Interviewer: The target is bacterial ferrous iron transport protein A: MRIQMTTLKELPVGGKALIRKVGGNPVLKKRLLIMGVVPGTRVSVDNVAPLGDPIDIALKGFHLSLRKEEAEFIEVEVL

The starting binder is a nanobody: DVQLQASGGGSVQAGGSLRLSCVASQNISVFGLLGWYRQVPGSQRERVALIVDDEIQYAGSVEGRFTISRDNAKNSIYLQMNNLKPEDSAVYYCRAFGVNDYWGQGTQVTVSS

Structure prediction before any mutation:
Amino acid sequence: MRIQMTTLKELPVGGKALIRKVGGNPVLKKRLLIMGVVPGTRVSVDNVAPLGDPIDIALKGFHLSLRKEEAEFIEVEVL
Amino acid sequence: DVQLQASGGGSVQAGGSLRLSCVASQNISVFGLLGWYRQVPGSQRERVALIVDDEIQYAGSVEGRFTISRDNAKNSIYLQMNNLKPEDSAVYYCRAFGVNDYWGQGTQVTVSS
């Protein structure tokens, strides 16, 4: 069980991870921060729609749907 | 800035036990991940035991033999290692991860046959 880094886009359904870094442009980062997507937060992927997005994720206490373009900028450490 | 001080390593014969301690300079309750990792020369650092929020995870190779615990009042993380095997020989690192990522300096565990 080694340290494995990936993005939220690449995390499979049922995958669990810790958010390590939120990248992307400033507008995206601000929106994700307001929604509670921040470093140190545990996240899991509940569902991925047939075309690869939206990606439904669960965070502590709530759920979000992300576009794959948003999820690719969220770096995570696989749990 | 958070400092992590790992201790408790040493040399033991196979079947023996060791208890590792990691003392943080600040409150550990703020970290979403607390854990122990290990590394042998030439390999990548690997997970041994993690506390992620309320959930504990173990590497399959140590499950049933190792126990991770925490004491928030002492800002400490522990790893009780029982029935040690030569394959457990490594430098053991503690980690506290949240907004920032902090690692201890490591403590050597050597298990001889």
């Amino acid at each position: 069980m080694r340290i494995q880094m990936t993005t939220l886009k690449e995390l499979p359904v049922g995958g669990k991870a810790l958010i390590r870094k939120v990248g992307g442009n400033p507008v995206l980062k601000k929106r994700l921060l307001i929604m509670g997507v921040v470093p140190g937060t545990r996240v899991s992927v509940d569902n991925v729609a047939p075309l690869g997005d939206p990606i439904d994720i669960a965070l502590k206490g709530f759920h979000l749907s992300l576009r794959k373009e948003e999820a690719e900028f969220i770096e995570v450490e696989v749990l | 800035d958070v400092q992590l001080q790992a201790s408790g390593g040493g040399s033991v014969q196979a079947g023996g036990s060791l208890r590792l301690s990691c003392v943080a300079s600040q409150n550990i309750s703020v970290f979403g991940l607390l854990g122990w990792y290990r590394q042998v020369p030439g390999s990548q650092r690997e997970r041994v035991a993690l506390i992620v929020d309320d959930e504990i995870q173990y590497a399959g190779s140590v499950e049933g033999r190792f126990t991770i615990s925490r004491d928030n009042a002492k800002n400490s993380i522990y790893l009780q290692m029982n029935n040690l095997k030569p394959e457990d020989s490594a430098v053991y690192y503690c980690r506290a991860f949240g907004v920032n990522d902090y690692w201890g300096q490591g403590t050597q565990v050597t298990v001889s046959s």

Where do they meet?

Designer: The binder's Leu33 and Phe97 rest on target Leu18, on a strand, and Phe97 also covers target Arg20. Binder Glu55, Arg95 and Asp101 form salt bridges with target Arg42, Glu77 and Arg20, respectively, while the nanobody's framework meets both ends of the target chain. Numbering is sequential along each chain, with no antibody scheme. All structures and binding outcomes here are computed, not measured.

Interviewer: What do you predict for target engagement with Y58T+V99L?

Designer: Probably no change. Binder position 58, in CDR2, has no lasting contact as tyrosine or threonine, and position 99, in CDR3, only grazes target Pro39 as valine or leucine. The starting design remains the current lead.

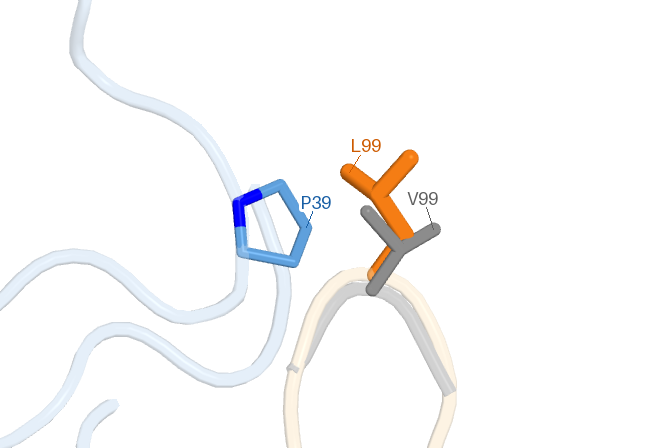
V99L beside target Pro39, with the old side chain gray, the new one orange and the target blue. The close-ups each come from a single predicted structure, whose polar contacts are dashed; the text goes by what most predictions agree on, which may be fewer bonds.

Interviewer: Will L33Y+F97W let the binder engage more strongly?

Designer: No, much less strongly, by prediction. Binder Leu33 in CDR1 and Phe97 in CDR3 both sit against target Leu18, and the mutant has no reliable placement. Larger rings may crowd that shared patch, though either substitution could be responsible.

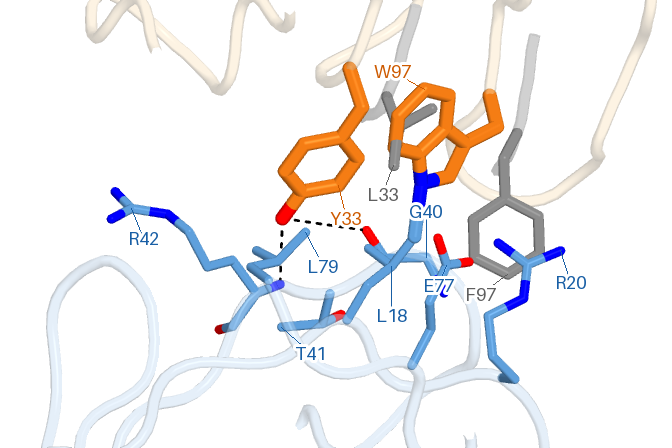
L33Y+F97W with target Leu18, Arg20 and Arg42.

Interviewer: Is Q57S+A59W something I'd regret ordering?

Designer: Probably; predicted binding gets worse. In the binder's CDR2, Gln57 only brushes target Leu79 and Ala59 has no stable contact. The mutant's placement becomes uncertain, which such marginal contacts don't explain.

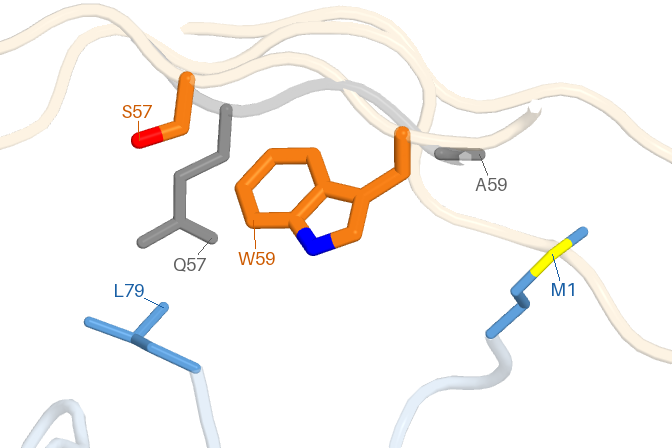
Q57S+A59W with target Met1 and Leu79.

Interviewer: Is F97S+D101G an upgrade?

Designer: No, a large predicted downgrade, with no dependable binding mode. Both CDR3 residues meet target Arg20 in the current lead, Phe97 by packing and Asp101 by charge. Serine lacks the ring and glycine lacks the carboxylate, so the binder plausibly loses both ways of holding that arginine.

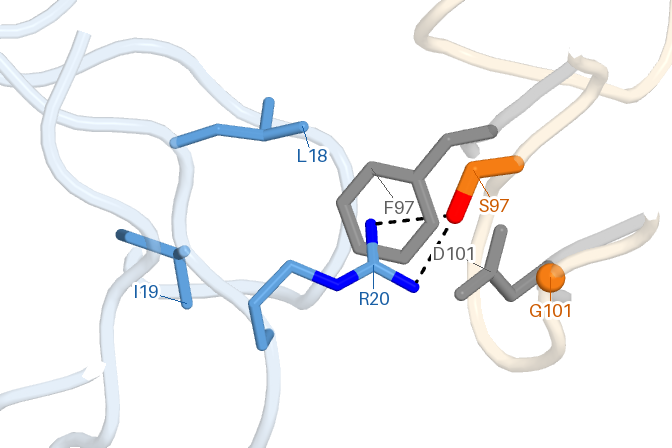
F97S+D101G with target Leu18, Ile19 and Arg20.

Interviewer: Is the G32D+F97N mutant a weaker or stronger partner?

Designer: Far weaker, the prediction suggests, and its position is unresolved. Binder Gly32 in CDR1 skims target Gly40, where an aspartate would add bulk and charge. Asparagine, small and polar, seems a poor replacement for a ring lying on target Leu18.

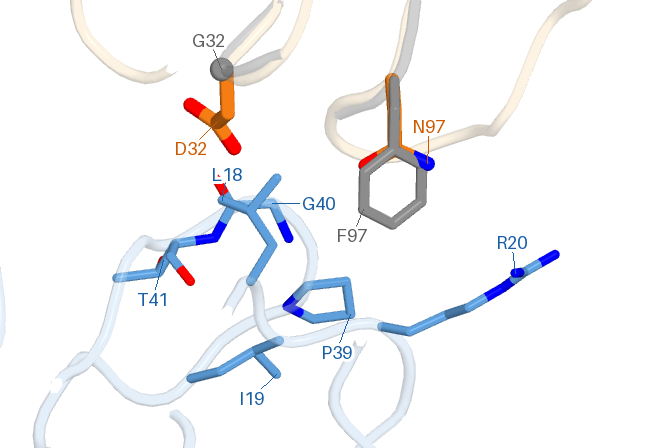
G32D+F97N laid onto the earlier design's pose, with target Leu18, Arg20 and Gly40.

Interviewer: Predict the consequence of G32L+F97M.

Designer: Probably much weaker engagement. Both replacements are hydrophobic, yet no convincing complex emerges. Flexible methionine may not reproduce a flat ring's fit on target Leu18 and Arg20, or leucine may be too large beside target Gly40.

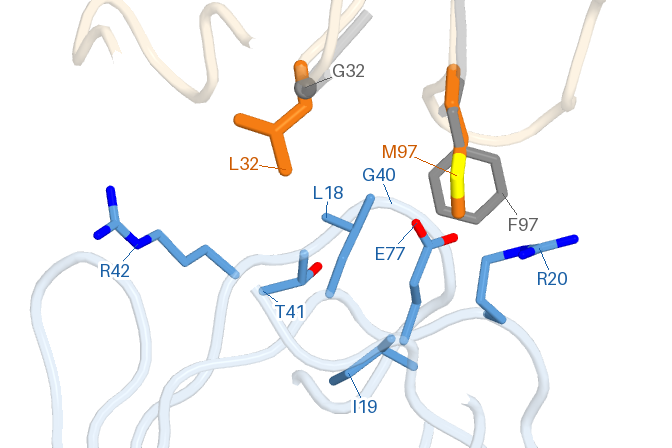
G32L+F97M with target Leu18, Arg20 and Gly40.

Interviewer: Will V52Q+Y58M strengthen engagement?

Designer: No, it is expected to weaken greatly. Binder Val52, in CDR2, leans on target Leu79, whereas binder Tyr58 has no regular partner. The mutant can't be placed with confidence. I suspect the polar amide against a leucine, but position 58 may contribute.

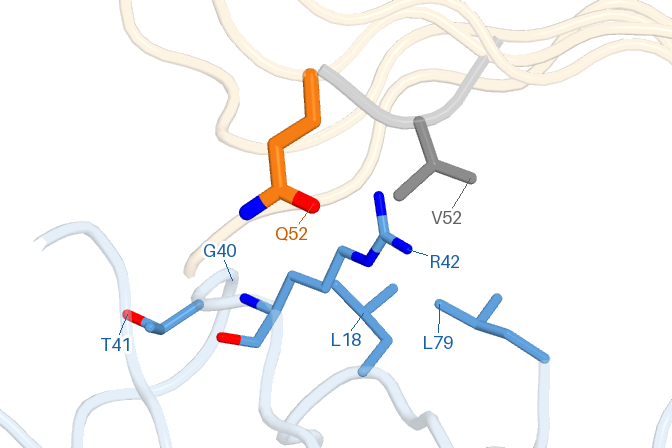
V52Q with target Leu18, Arg42 and Leu79.

Interviewer: Would I regret ordering V52I+G98R?

Designer: No, it improves predicted binding and becomes the current lead. Binder Ile52 stays hydrophobic and, with an extra carbon, reaches target Arg42 as well as Leu79. Where binder Gly98 only skimmed target Pro39 and Gly40, Arg98 hydrogen-bonds to that proline's backbone. Binder Asp53 also gains hydrogen bonds with target Arg42 and Lys60. Neither substitution can take sole credit.

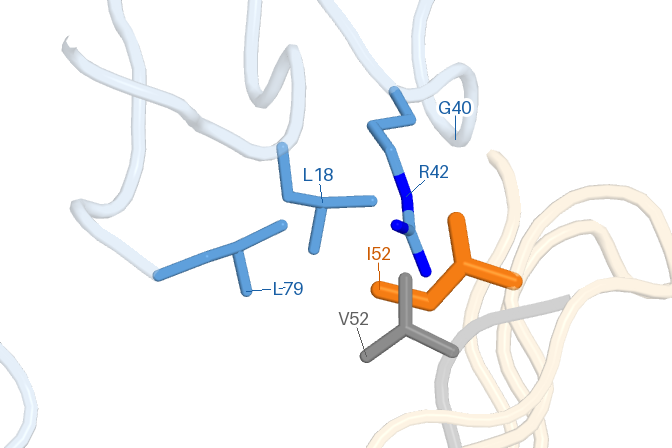
V52I with target Leu18, Arg42 and Leu79.

Interviewer: Does I52E+D53M count as an upgrade?

Designer: No, a steep computed downgrade, without a trustworthy pose. Glutamate puts charge where binder Ile52 meets target Leu79, and methionine lacks the polar side chain that binder Asp53 offers the backbone of target Arg42. Reversing this hydrophobic-then-acidic pattern probably mismatches the surface.

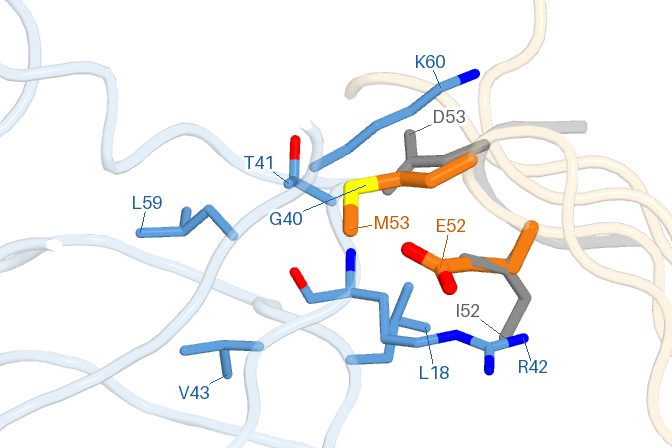
I52E+D53M laid onto the earlier design's pose, with target Thr41, Arg42 and Lys60.

Interviewer: Is D53Q+E55Q a weaker or stronger partner?

Designer: Weaker, as modelled. Binder Gln53 keeps its contacts with target Thr41 and the Arg42 backbone but loses Lys60. At binder position 55, the salt bridge to target Arg42 becomes a hydrogen bond, and binder Arg98 loses its bond to target Pro39. Neutral amides appear to suit this basic patch less well than acids.

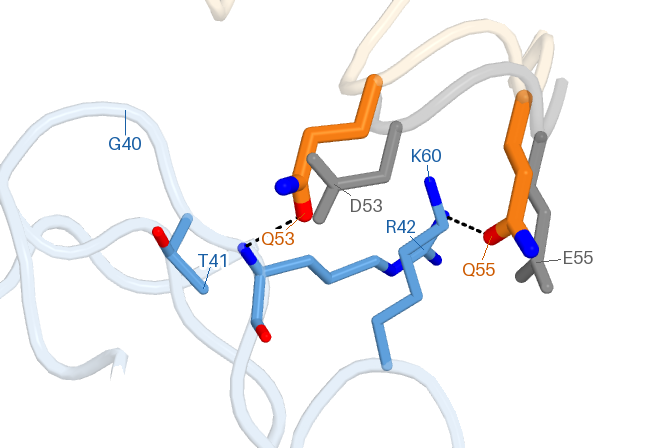
D53Q+E55Q with target Thr41, Arg42 and Lys60.

Interviewer: What should Q57Y+R98Y do to engagement?

Designer: Strengthen it, by prediction, so this becomes the current lead. Binder Tyr57 hydrogen-bonds to target Arg42, which glutamine hardly reached. Binder Tyr98 gives up arginine's bond to target Pro39 and lies against target Val38 and Thr41, while binder Val99 now pairs backbone to backbone with that proline.

There are costs: binder Asp53 loses its hydrogen bonds, binder Trp103 leaves target Ile3, and binder Asp101 nears the similarly charged target Glu77. The gains apparently outweigh them.

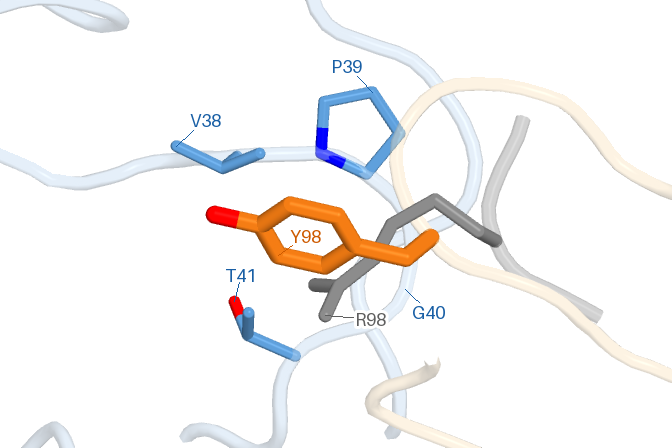
R98Y with target Val38, Pro39 and Thr41.

Interviewer: Will E55D+V99I let the binder engage more strongly?

Designer: Yes, more strongly in the prediction, and both substitutions carry forward. The binder's shorter Asp55 keeps the salt bridge to target Arg42, and binder Asp53 now forms one too. Binder Ile99 retains the backbone bond to target Pro39 and adds packing against target Val38. The earlier mutant with leucine at 99 shows no gain, so shape or the changed surroundings may matter, or the benefit may come from Asp55.

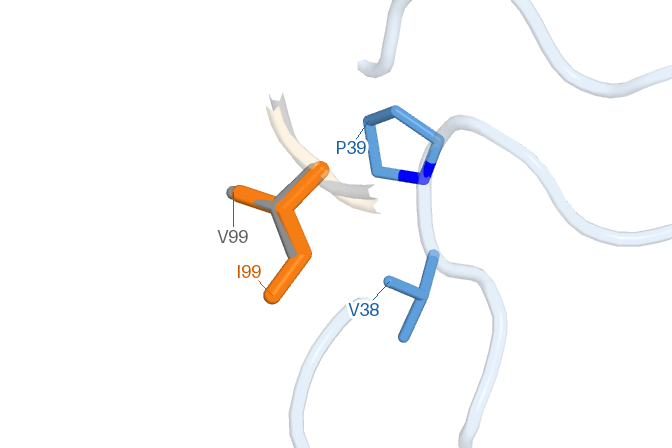
V99I with target Val38 and Pro39.

Interviewer: Is R95L+F97L an order I'd regret?

Designer: Probably; computed binding gets much worse. Binder Leu95 loses the salt bridge to target Glu77, although it also removes a positive charge near target Arg20. Binder Leu97 still meets target Arg20, Pro39 and Gly40 but no longer Leu18. The binder's Tyr98 and Ile99 lose some packing too. Framework Tyr37 and Arg47 pick up target Glu77, evidently without compensating.

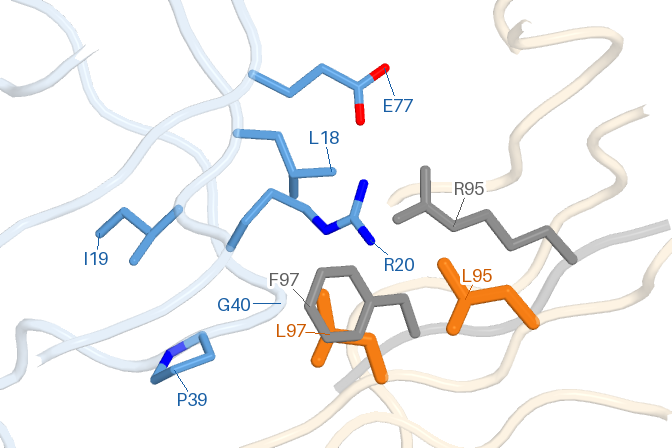
R95L+F97L with target Leu18, Arg20 and Glu77.

Interviewer: Is Y58I+D101W an upgrade?

Designer: No, a major predicted downgrade, with the binding mode left uncertain. Binder Tyr58 only grazes target Met1, whereas binder Asp101 pairs with target Arg20. Replacing that acid with a bulky neutral ring is the likelier cause, even though it removes a like charge near target Glu77.

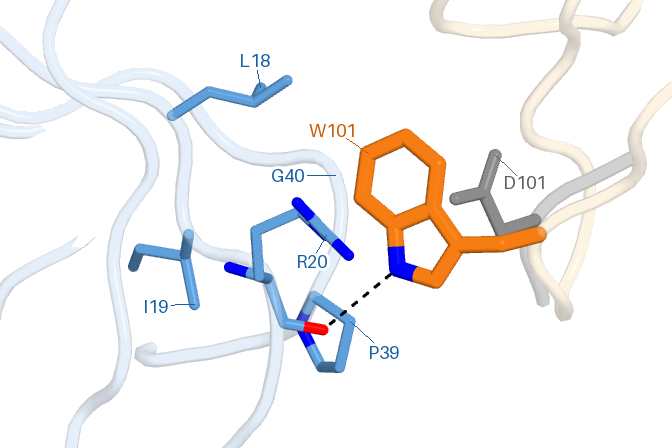
D101W with target Leu18, Arg20 and Pro39.

Interviewer: Is the L50P+I56L mutant a weaker or stronger partner?

Designer: Stronger, it appears from the prediction, making it the current lead. Binder Leu50 only brushed target Leu79, and neither Pro50 nor either residue at 56 holds a steady contact. Elsewhere, binder Ile52 gains target Leu18 and binder Tyr57 gains target Leu79, while binder Arg47 loses some contacts at the target's ends and binder Asp53 loses its salt bridge. CDR2 may be repositioned, perhaps because proline restricts the backbone, but direct contacts don't explain the gain.

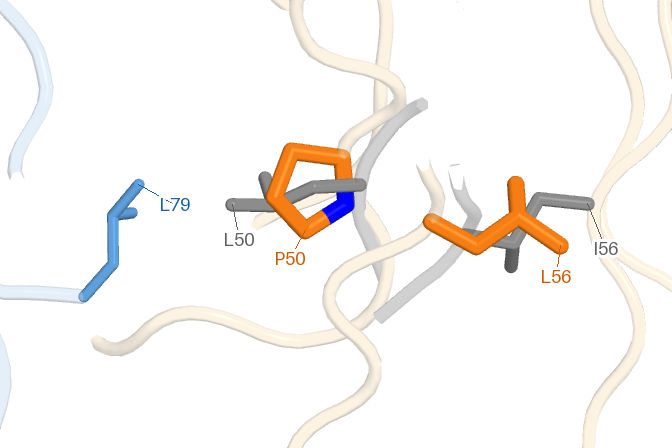
L50P+I56L with target Leu79.

Interviewer: Predict the consequence of Y57F+Y98H.

Designer: Probably far weaker engagement. Binder Phe57 rests on target Arg42 and Leu79 but, lacking the hydroxyl, loses the hydrogen bond to that arginine. The binder's smaller His98 leaves target Val38 and Thr41 and merely skims Pro39 and Gly40. The backbone bond from binder Ile99 disappears too. New framework packing on target Arg2 and Ile3 doesn't seem to make up for it.

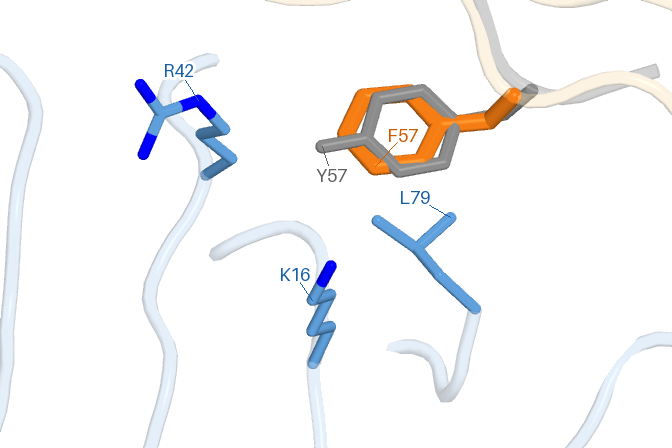
Y57F with target Lys16, Arg42 and Leu79.

Interviewer: Will Y57M+F97T make the binder engage more strongly?

Designer: No, far less strongly as modelled, with no credible placement. Methionine lacks the hydroxyl that binder Tyr57 offers target Arg42, and threonine is probably too small to span target Leu18, Arg20, Pro39 and Gly40 as binder Phe97 does.

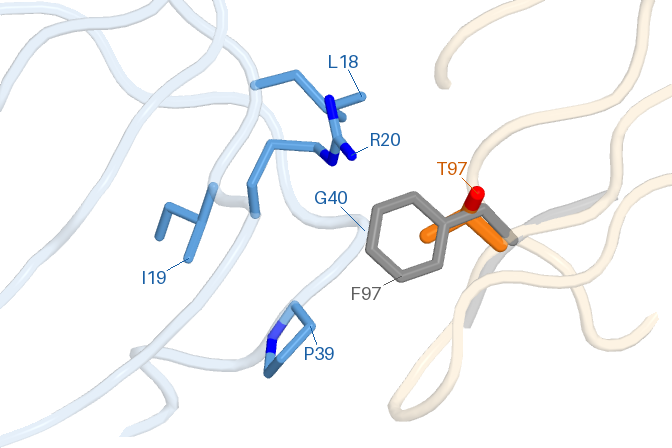
F97T with target Leu18, Arg20, Pro39 and Gly40.

Interviewer: Would I regret ordering L33Q+D53G?

Designer: Probably; expected binding falls sharply. Binder Gln33 still touches target Leu18, but brings a polar group to a hydrophobic contact. In the current lead, binder Asp53 hydrogen-bonds to the backbone of target Arg42 and lies against target Lys60; glycine does neither. Either change could drive the loss.

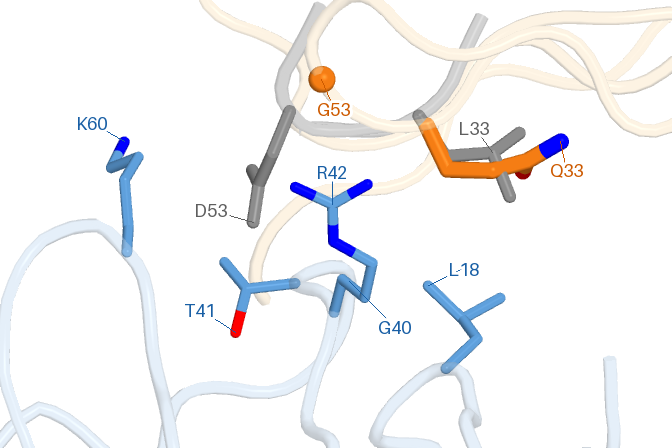
L33Q+D53G with target Leu18, Arg42 and Lys60.

Interviewer: Which design comes out best overall?

Designer: The one carrying L50P+V52I+E55D+I56L+Q57Y+G98Y+V99I. It is predicted to bind far better than the start, with a confidently modelled interface. Its sequence is: DVQLQASGGGSVQAGGSLRLSCVASQNISVFGLLGWYRQVPGSQRERVAPIIDDDLYYAGSVEGRFTISRDNAKNSIYLQMNNLKPEDSAVYYCRAFYINDYWGQGTQVTVSS

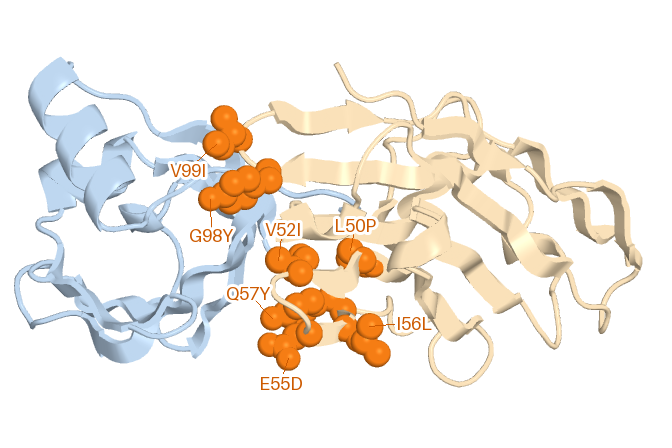
The whole final complex, target pale blue and binder pale orange, with side chains that differ from the start as orange spheres.

Interviewer: What does this target want from a binder?

Designer: The predictions favor a hydrophobic center, with binder Leu33, Ile52 and Phe97 on target Leu18, and binder Ile52 and Tyr57 on target Leu79. Around it, they favor complementary charge: binder Asp55 for target Arg42, Asp54 for target Lys60, Asp101 for target Arg20 and Arg95 for target Glu77. Binder Asp53 and Tyr57 add hydrogen bonds to target Arg42. Along the target's Val38 to Thr41 stretch, they favor a tyrosine ring at binder position 98 and a hydrophobic Ile99 whose backbone pairs with target Pro39. Binder Pro50 and Leu56 together seem to help indirectly.

They argue against polar residues in the center, removing the acids that face basic target residues, and trading away the tyrosines at binder positions 57 and 98 together. Every mutant replacing binder Phe97 is predicted to fare far worse, whether the replacement is larger, smaller, polar or hydrophobic. Since the substitutions come in pairs, each single-position preference is an inference, but keeping that phenylalanine is the best supported.